Student: Which surface does the binder cover on this RelE/ParE family toxin from Collinsella?

The target is MRFHVQETEAALEDLREALAYLNYSAGGSSASKHVLEAYEKAIGLLETMPDGFPLATDPLISSLGYRWIAVASYIAVYTVDRECGVVYIERIFRKSRNWRALLGA

The starting minibinder is DEEELEEELEELKAAARELVVVAKERSDLSNAETVRLLNIIIDYRSVVRRVAFSGGESSKKKIKKIKKIKKKIKKVLKKYR

The predicted pose of the binder on its target:
């Protein structure tokens, strides 16, 4: 069964900020292209095996069903609505960020 | 019209696929050009999301949104052939 992967508005803004940051940083357009490629691969994996990636390690966040997948130097935090067949990408963070601030506005 | 909406969505997806290829494959883009293309790709995803989640909105309004972003993508694609 194939899931539909859809970003939240927050995730889309996170992605916009990430790609802009990379494009104007030391890595330039090569870094932003690399992240875009990794992101597309992550979407494909989530479409077919959304349960194949770890739950968040924080017990409260994990109990809400939040999982994560690596996207090059970033992570995509997502949830799965199996009844509707949808994967929601909730946020996109740099790997170096501490998870304790996740999903807070 | 539901049939027209589906057709417009397919045309939008095809145009967006071409734009993603340009953003990924061209090695001659400046940083500013790359950011512009990436922002348009993200705008495309936002339109798809809004069309999918606007259950009370008429098909005519949805088609108008699709045509607007499709026109923007096609205009940019002409620059890169």
């Amino acid at each position: 069964m194939r899931f539909h992967v859809q970003e939240t508005e927050a995730a889309l803004e996170d992605l916009r900020e990430a790609l802009a940051y990379l494009n104007y940083s030391a890595g330039g357009s090569s870094a932003s292209k690399h992240v875009l490629e990794a992101y597309e691969k992550a979407i494909g994996l989530l479409e077919t095996m959304p349960d194949g990636f770890p739950l968040a390690t924080d017990p409260l966040i994990s109990s809400l069903g939040y999982r994560w997948i690596a996207v090059a130097s970033y992570i995509a935090v997502y949830t799965v609505d199996r009844e509707c067949g949808v994967v929601y990408i909730e946020r996109i963070f740099r790997k170096s960020r501490n998870w304790r601030a996740l999903l807070g506005a | 019209d539901e049939e027209e909406l589906e057709e417009e969505l397919e045309e939008l997806k095809a145009a967006a696929r071409e734009l993603v290829v340009v953003a990924k494959e061209r090695s001659d883009l400046s940083n500013a050009e790359t950011v512009r293309l990436l922002n348009i790709i993200i705008d495309y995803r936002s339109v798809v999301r809004r069309v999918a989640f606007s259950g009370g909105e008429s098909s005519k309004k949805k088609i108008k949104k699709i045509k607007k972003i499709k026109k923007k993508i096609k205009k940019v694609l002409k620059k890169y052939r």

Tutor: A mostly helical face mixing hydrophobic and charged side chains, edged by strands. All structures and outcomes here are computed, not measured, so real binding may differ.

Student: What does R49->M do, in the binder's second helix?

Tutor: The start has no reliable pose, so R49 has no known partners. Predicted binding is essentially unchanged. The mutant is just as hard to place, and the start remains our reference.

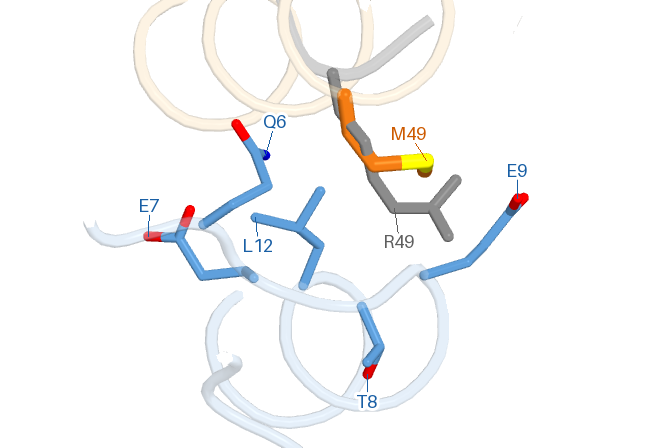
R49->M near target E7, T8, E9 and L12, with the old side chain gray, the new one orange and target residues blue. Here and below, any dashes link polar atoms that lie close in one sampled model; the text counts only contacts that most of the models share.

Student: And R45->K, in the same helix?

Tutor: R45 likewise has no defined contacts. This mutant is predicted to bind far better and becomes the reference. A pose emerges with K45 against target E40. Lysine keeps the positive charge, and its slimmer tip may fit more easily.

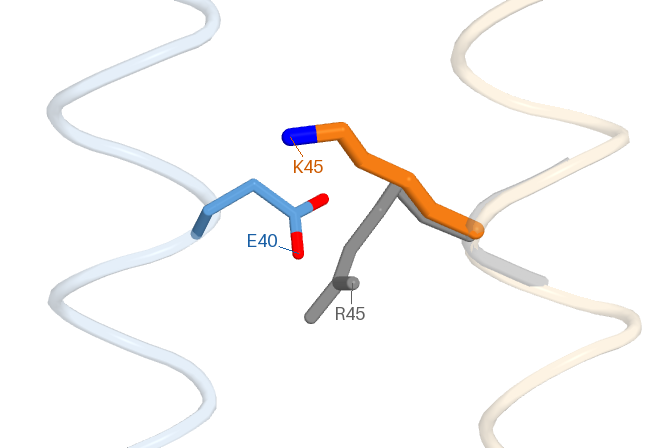
R45->K beside target E40, with the old binder overlaid on the new pose.

Student: What about I42->V?

Tutor: I42 rests on target L15 and L19. The substitution is predicted to improve binding, so it is kept. V42 touches only L15, while binder S46 gains a hydrogen bond to target E7. Losing a methyl group may let the helix settle differently.

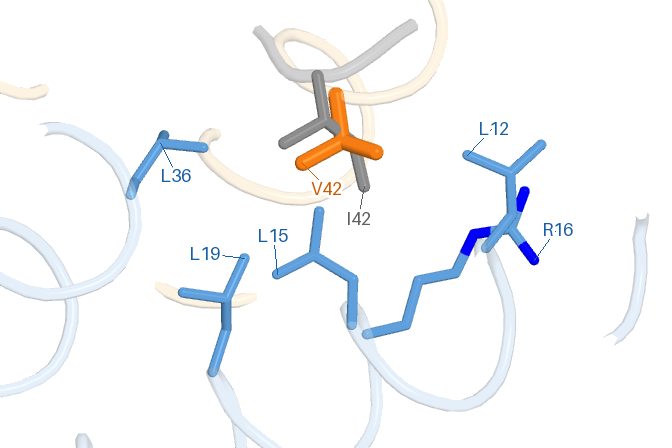
I42->V among target L12, L15, R16, L19 and L36.

Student: How does N31->Q fare?

Tutor: N31, early in the second helix, hydrogen-bonds to target N23 and lies against Y24. Predicted binding is much worse. Q31 keeps both partners, though its hydrogen bonds now involve backbone atoms. These contacts hardly explain so large a loss.

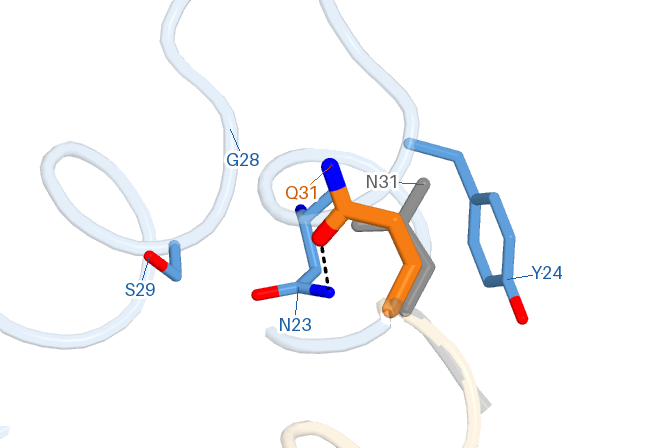
N31->Q beside target N23 and Y24.

Student: What if K24->L, D43->E and K45->L come together?

Tutor: K24, in the first helix, grazes target K33 and E37; D43 forms a salt bridge with target R16; K45 meets target E40. The trio is predicted to impair binding severely, leaving no reliable pose. Removing two positive charges near glutamates may contribute, but the effects are inseparable here.

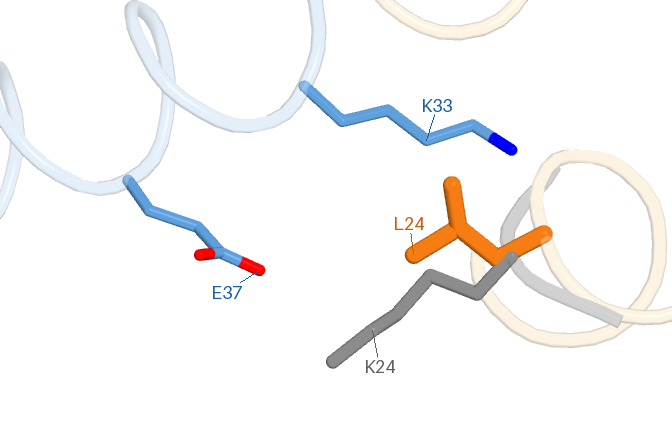
K24->L near target K33 and E37, overlaid on the earlier pose.

Student: And V35->L?

Tutor: V35 sits against target A20 and N23. The mutant is predicted to bind worse. L35 also reaches Y24, but the binder shifts: its K24 gains a salt bridge to target E37, while its T34 and N39 lose contact with target N23 and R16. The longer side chain may displace its neighbors.

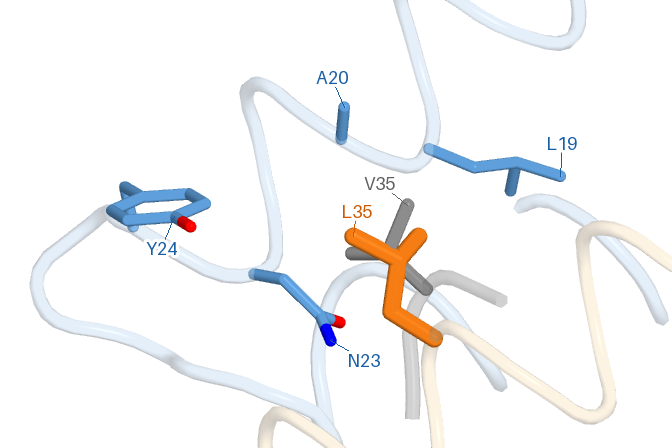
V35->L beside target L19, A20, N23 and Y24.

Student: What happens with S46->K?

Tutor: S46 hydrogen-bonds to target E7. Lysine is predicted to impair binding greatly, and no dependable pose remains. Its charge should suit a glutamate, so the difficulty may be size.

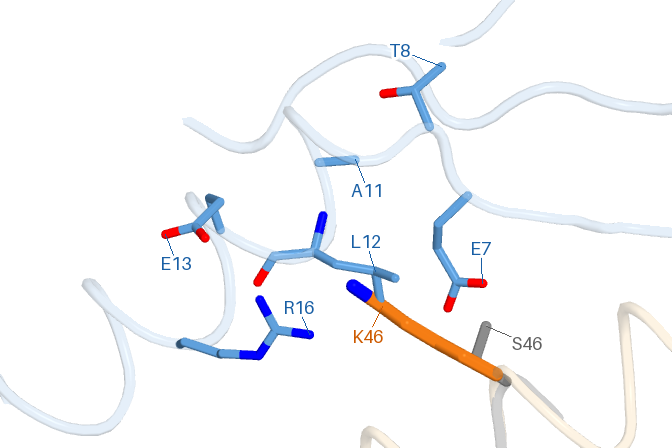
S46->K near target E7, L12 and R16, overlaid on the earlier pose.

Student: How about N31->P, D43->S and R49->D?

Tutor: N31 contacts target N23 and Y24, D43 pairs with target R16, and R49 forms salt bridges with target E7 and E40 while touching I43. Predicted binding is far worse, with no settled pose. Proline lacks asparagine's amide, and aspartate could repel the glutamates, but no single cause is isolated.

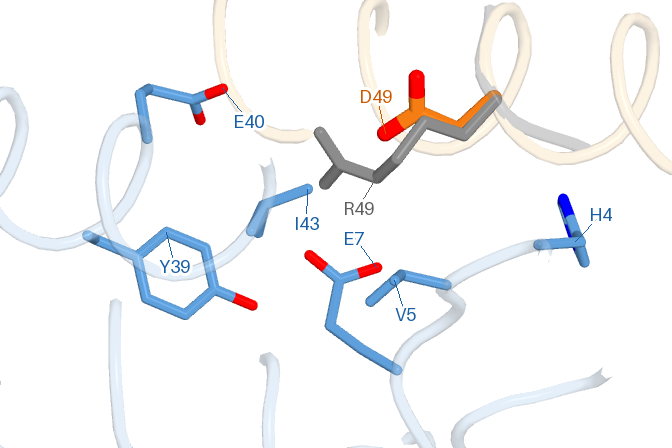
R49->D near target E7, E40 and I43, overlaid on the earlier pose.

Student: And N39->P, S46->I and R49->Q?

Tutor: N39 leans on target R16, S46 bonds to target E7, and R49 pairs with target E7 and E40. This combination is predicted to bind much worse and cannot be placed reliably. A mid-helix proline, crowding at 46 or the lost charge could each contribute.

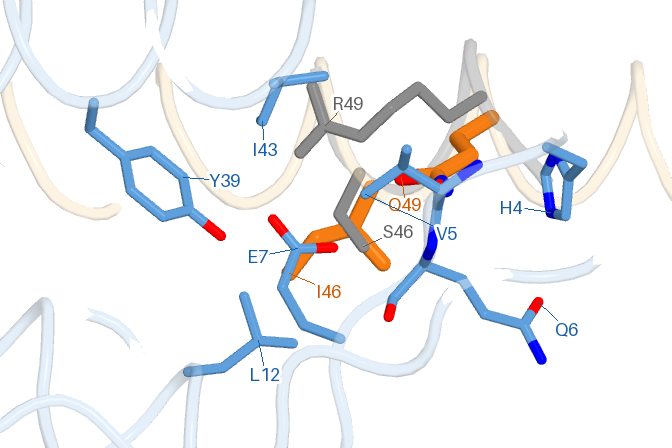
R49->Q and S46->I near target E7, L12 and I43, overlaid on the earlier pose.

Student: What does N31->I do?

Tutor: N31 has its hydrogen bond to target N23 and its contact with Y24. Isoleucine is predicted to impair binding sharply, and the pose becomes uncertain. Its side chain cannot hydrogen-bond, which probably matters here.

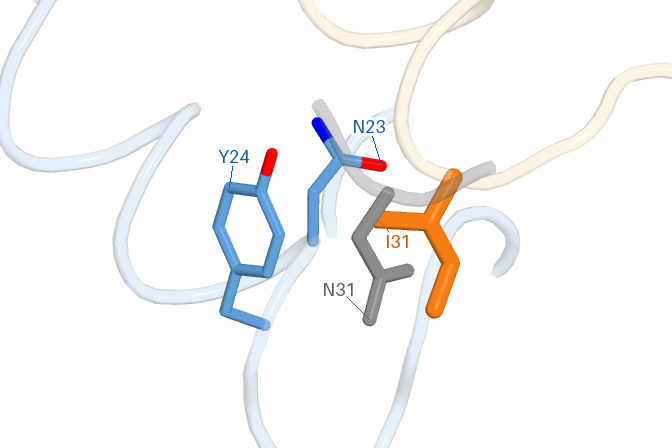
N31->I beside target N23 and Y24.

Student: What about D43->E alone?

Tutor: D43 makes the salt bridge to target R16. Despite keeping the charge, the mutant is predicted to bind far worse, with no trustworthy pose. The extra methylene may misplace the carboxylate.

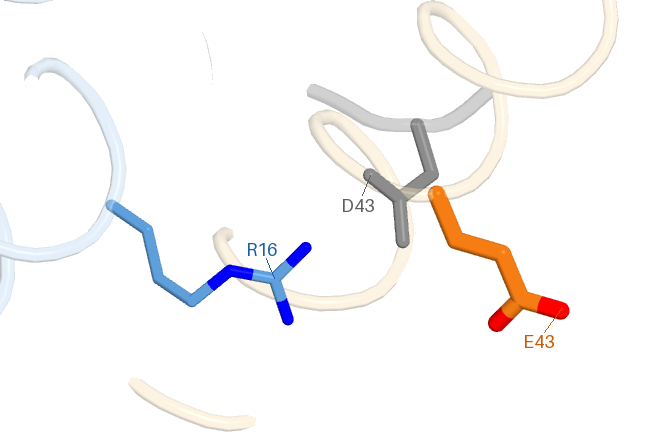
D43->E beside target R16.

Student: And K24->W?

Tutor: K24 only brushes target K33 and E37. Predicted binding worsens greatly, and the pose is lost. The ring may be too bulky, or lysine's charge may matter more than its light contact suggests.

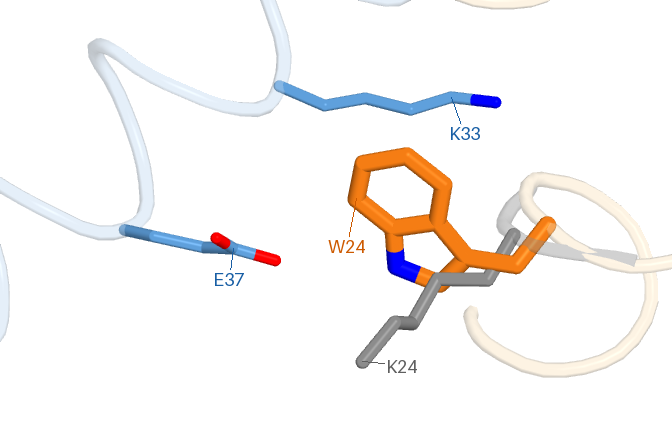
K24->W near target K33 and E37, overlaid on the earlier pose.

Student: How do S27->D, S46->L and F53->V fare together?

Tutor: S27, in the binder's loop, has no lasting partner; S46 bonds to target E7; F53 lies on target H4 and V86. The set is predicted to impair binding heavily. In a shifted pose, L46 meets target E9 and L12, D27 and V53 have no steady contacts, and binder N31 leaves target N23 and Y24. Bulk at 46 or the missing ring may be responsible.

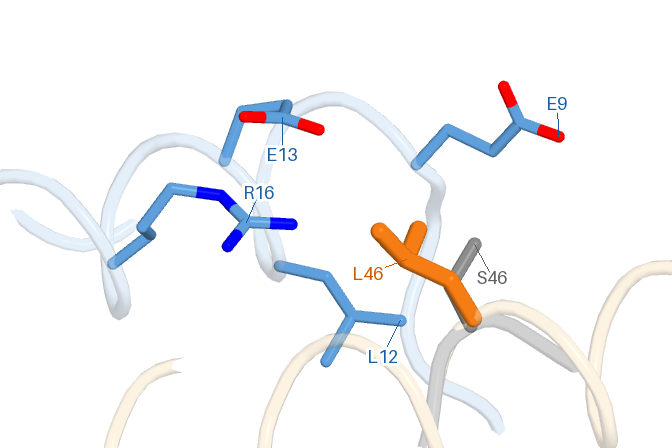
S46->L near target E9 and L12, with the old binder overlaid on the new pose.

Student: What if N31->Q, V35->L and R49->M are combined?

Tutor: N31 touches target N23 and Y24, V35 touches A20 and N23, and R49 touches E7, E40 and I43. Together the substitutions are predicted to improve binding, giving a new reference. The pose shifts: Q31 hydrogen-bonds to target N23, L35 extends to Y24, and M49 lies on T8, E9 and L12. Binder R26 and T34 also gain contact with target K33.

Student: Is that methionine's doing?

Tutor: We cannot say. The other two were each predicted to impair binding alone, and R49->M alone appeared only in the unplaced start. The three may suit the shifted pose jointly.

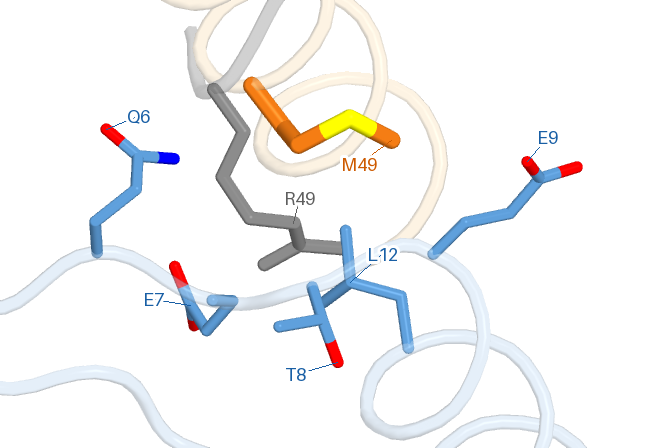
R49->M near target T8, E9 and L12, with the old binder overlaid on the new pose.

Student: What does A32->K do?

Tutor: A32 just skims target Y24. Predicted binding is about the same, so the reference stays. K32 also makes little contact, suggesting room at this edge.

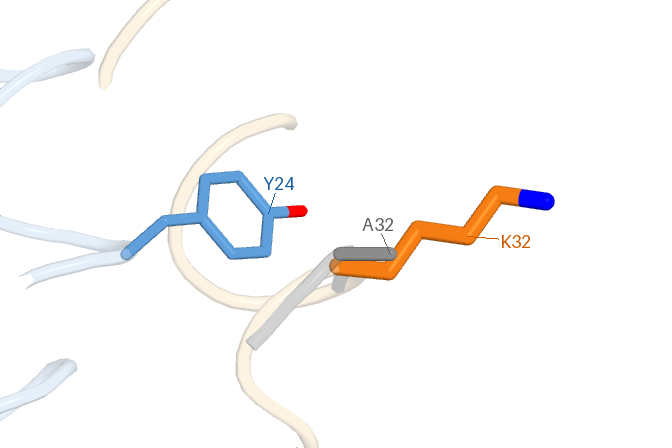
A32->K beside target Y24.

Student: And K24->I, A32->E and F53->V?

Tutor: K24 now rests on target E37, A32 skims Y24, and F53 covers Q6 and Y88. This mutant is predicted to bind far worse. I24 touches target L36 and E37, E32 remains peripheral, and V53 only grazes Q6. Losing the ring or the charge near E37 could be costly, but neither is isolated.

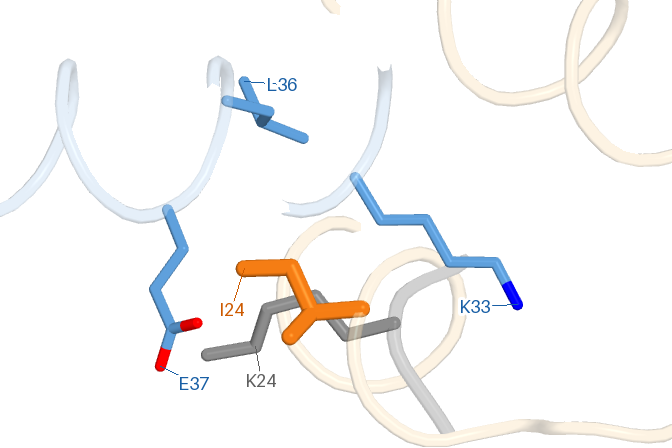
K24->I beside target K33, L36 and E37.

Student: What about A23->L, L35->F and D43->S?

Tutor: A23, in the first helix, makes a backbone hydrogen bond with target K33; L35 sits on target A20, N23 and Y24; D43 pairs with target R16. Binding is predicted to be worse. L23 and F35 keep those partners, while S43 hydrogen-bonds to R16. Giving up the salt bridge may contribute, as may the added bulk.

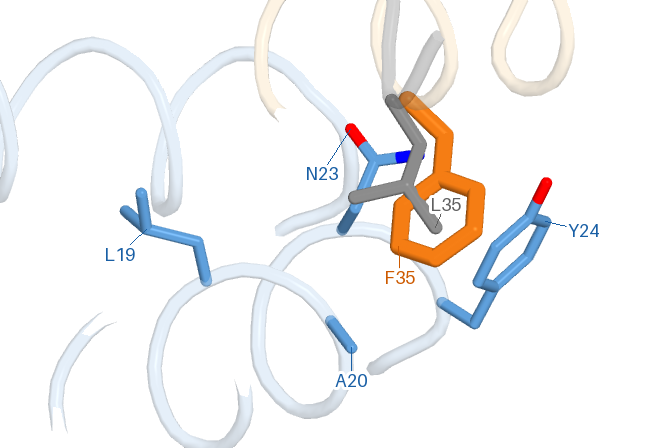
L35->F beside target L19, A20, N23 and Y24.

Student: Which design is best overall?

Tutor: The reference carrying R45->K, I42->V, N31->Q, V35->L and R49->M. It has a confidently modelled interface and is predicted to bind far better than the start.

Its sequence is DEEELEEELEELKAAARELVVVAKERSDLSQAETLRLLNIIVDYKSVVMRVAFSGGESSKKKIKKIKKIKKKIKKVLKKYR

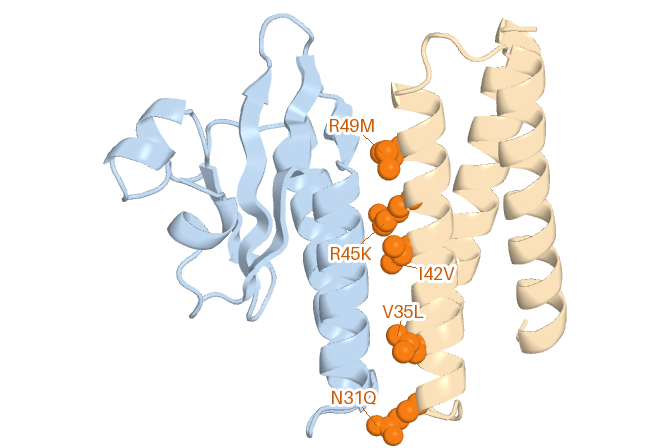
The final complex, with the target pale blue, the binder pale orange and side chains differing from the start as orange spheres.

Student: So what does this target want from a binder?

Tutor: The predictions favor a helix laying hydrophobic side chains along the target: L35 on A20 and Y24, L38 on L19, a compact V42 on L15, M49 on L12, and aromatic F53 on Q6 and Y88. Charge and reach both seem to matter, with binder D43 pairing with target R16, K45 with E7 and E40, and K24 lying by E37. Position 31 favors an amide facing target N23, with glutamine favored only alongside L35 and M49. The predictions argue against tryptophan at 24, isoleucine at 31, glutamate at 43 and large side chains at 46, and, less certainly, against prolines in this helix or shrinking F53.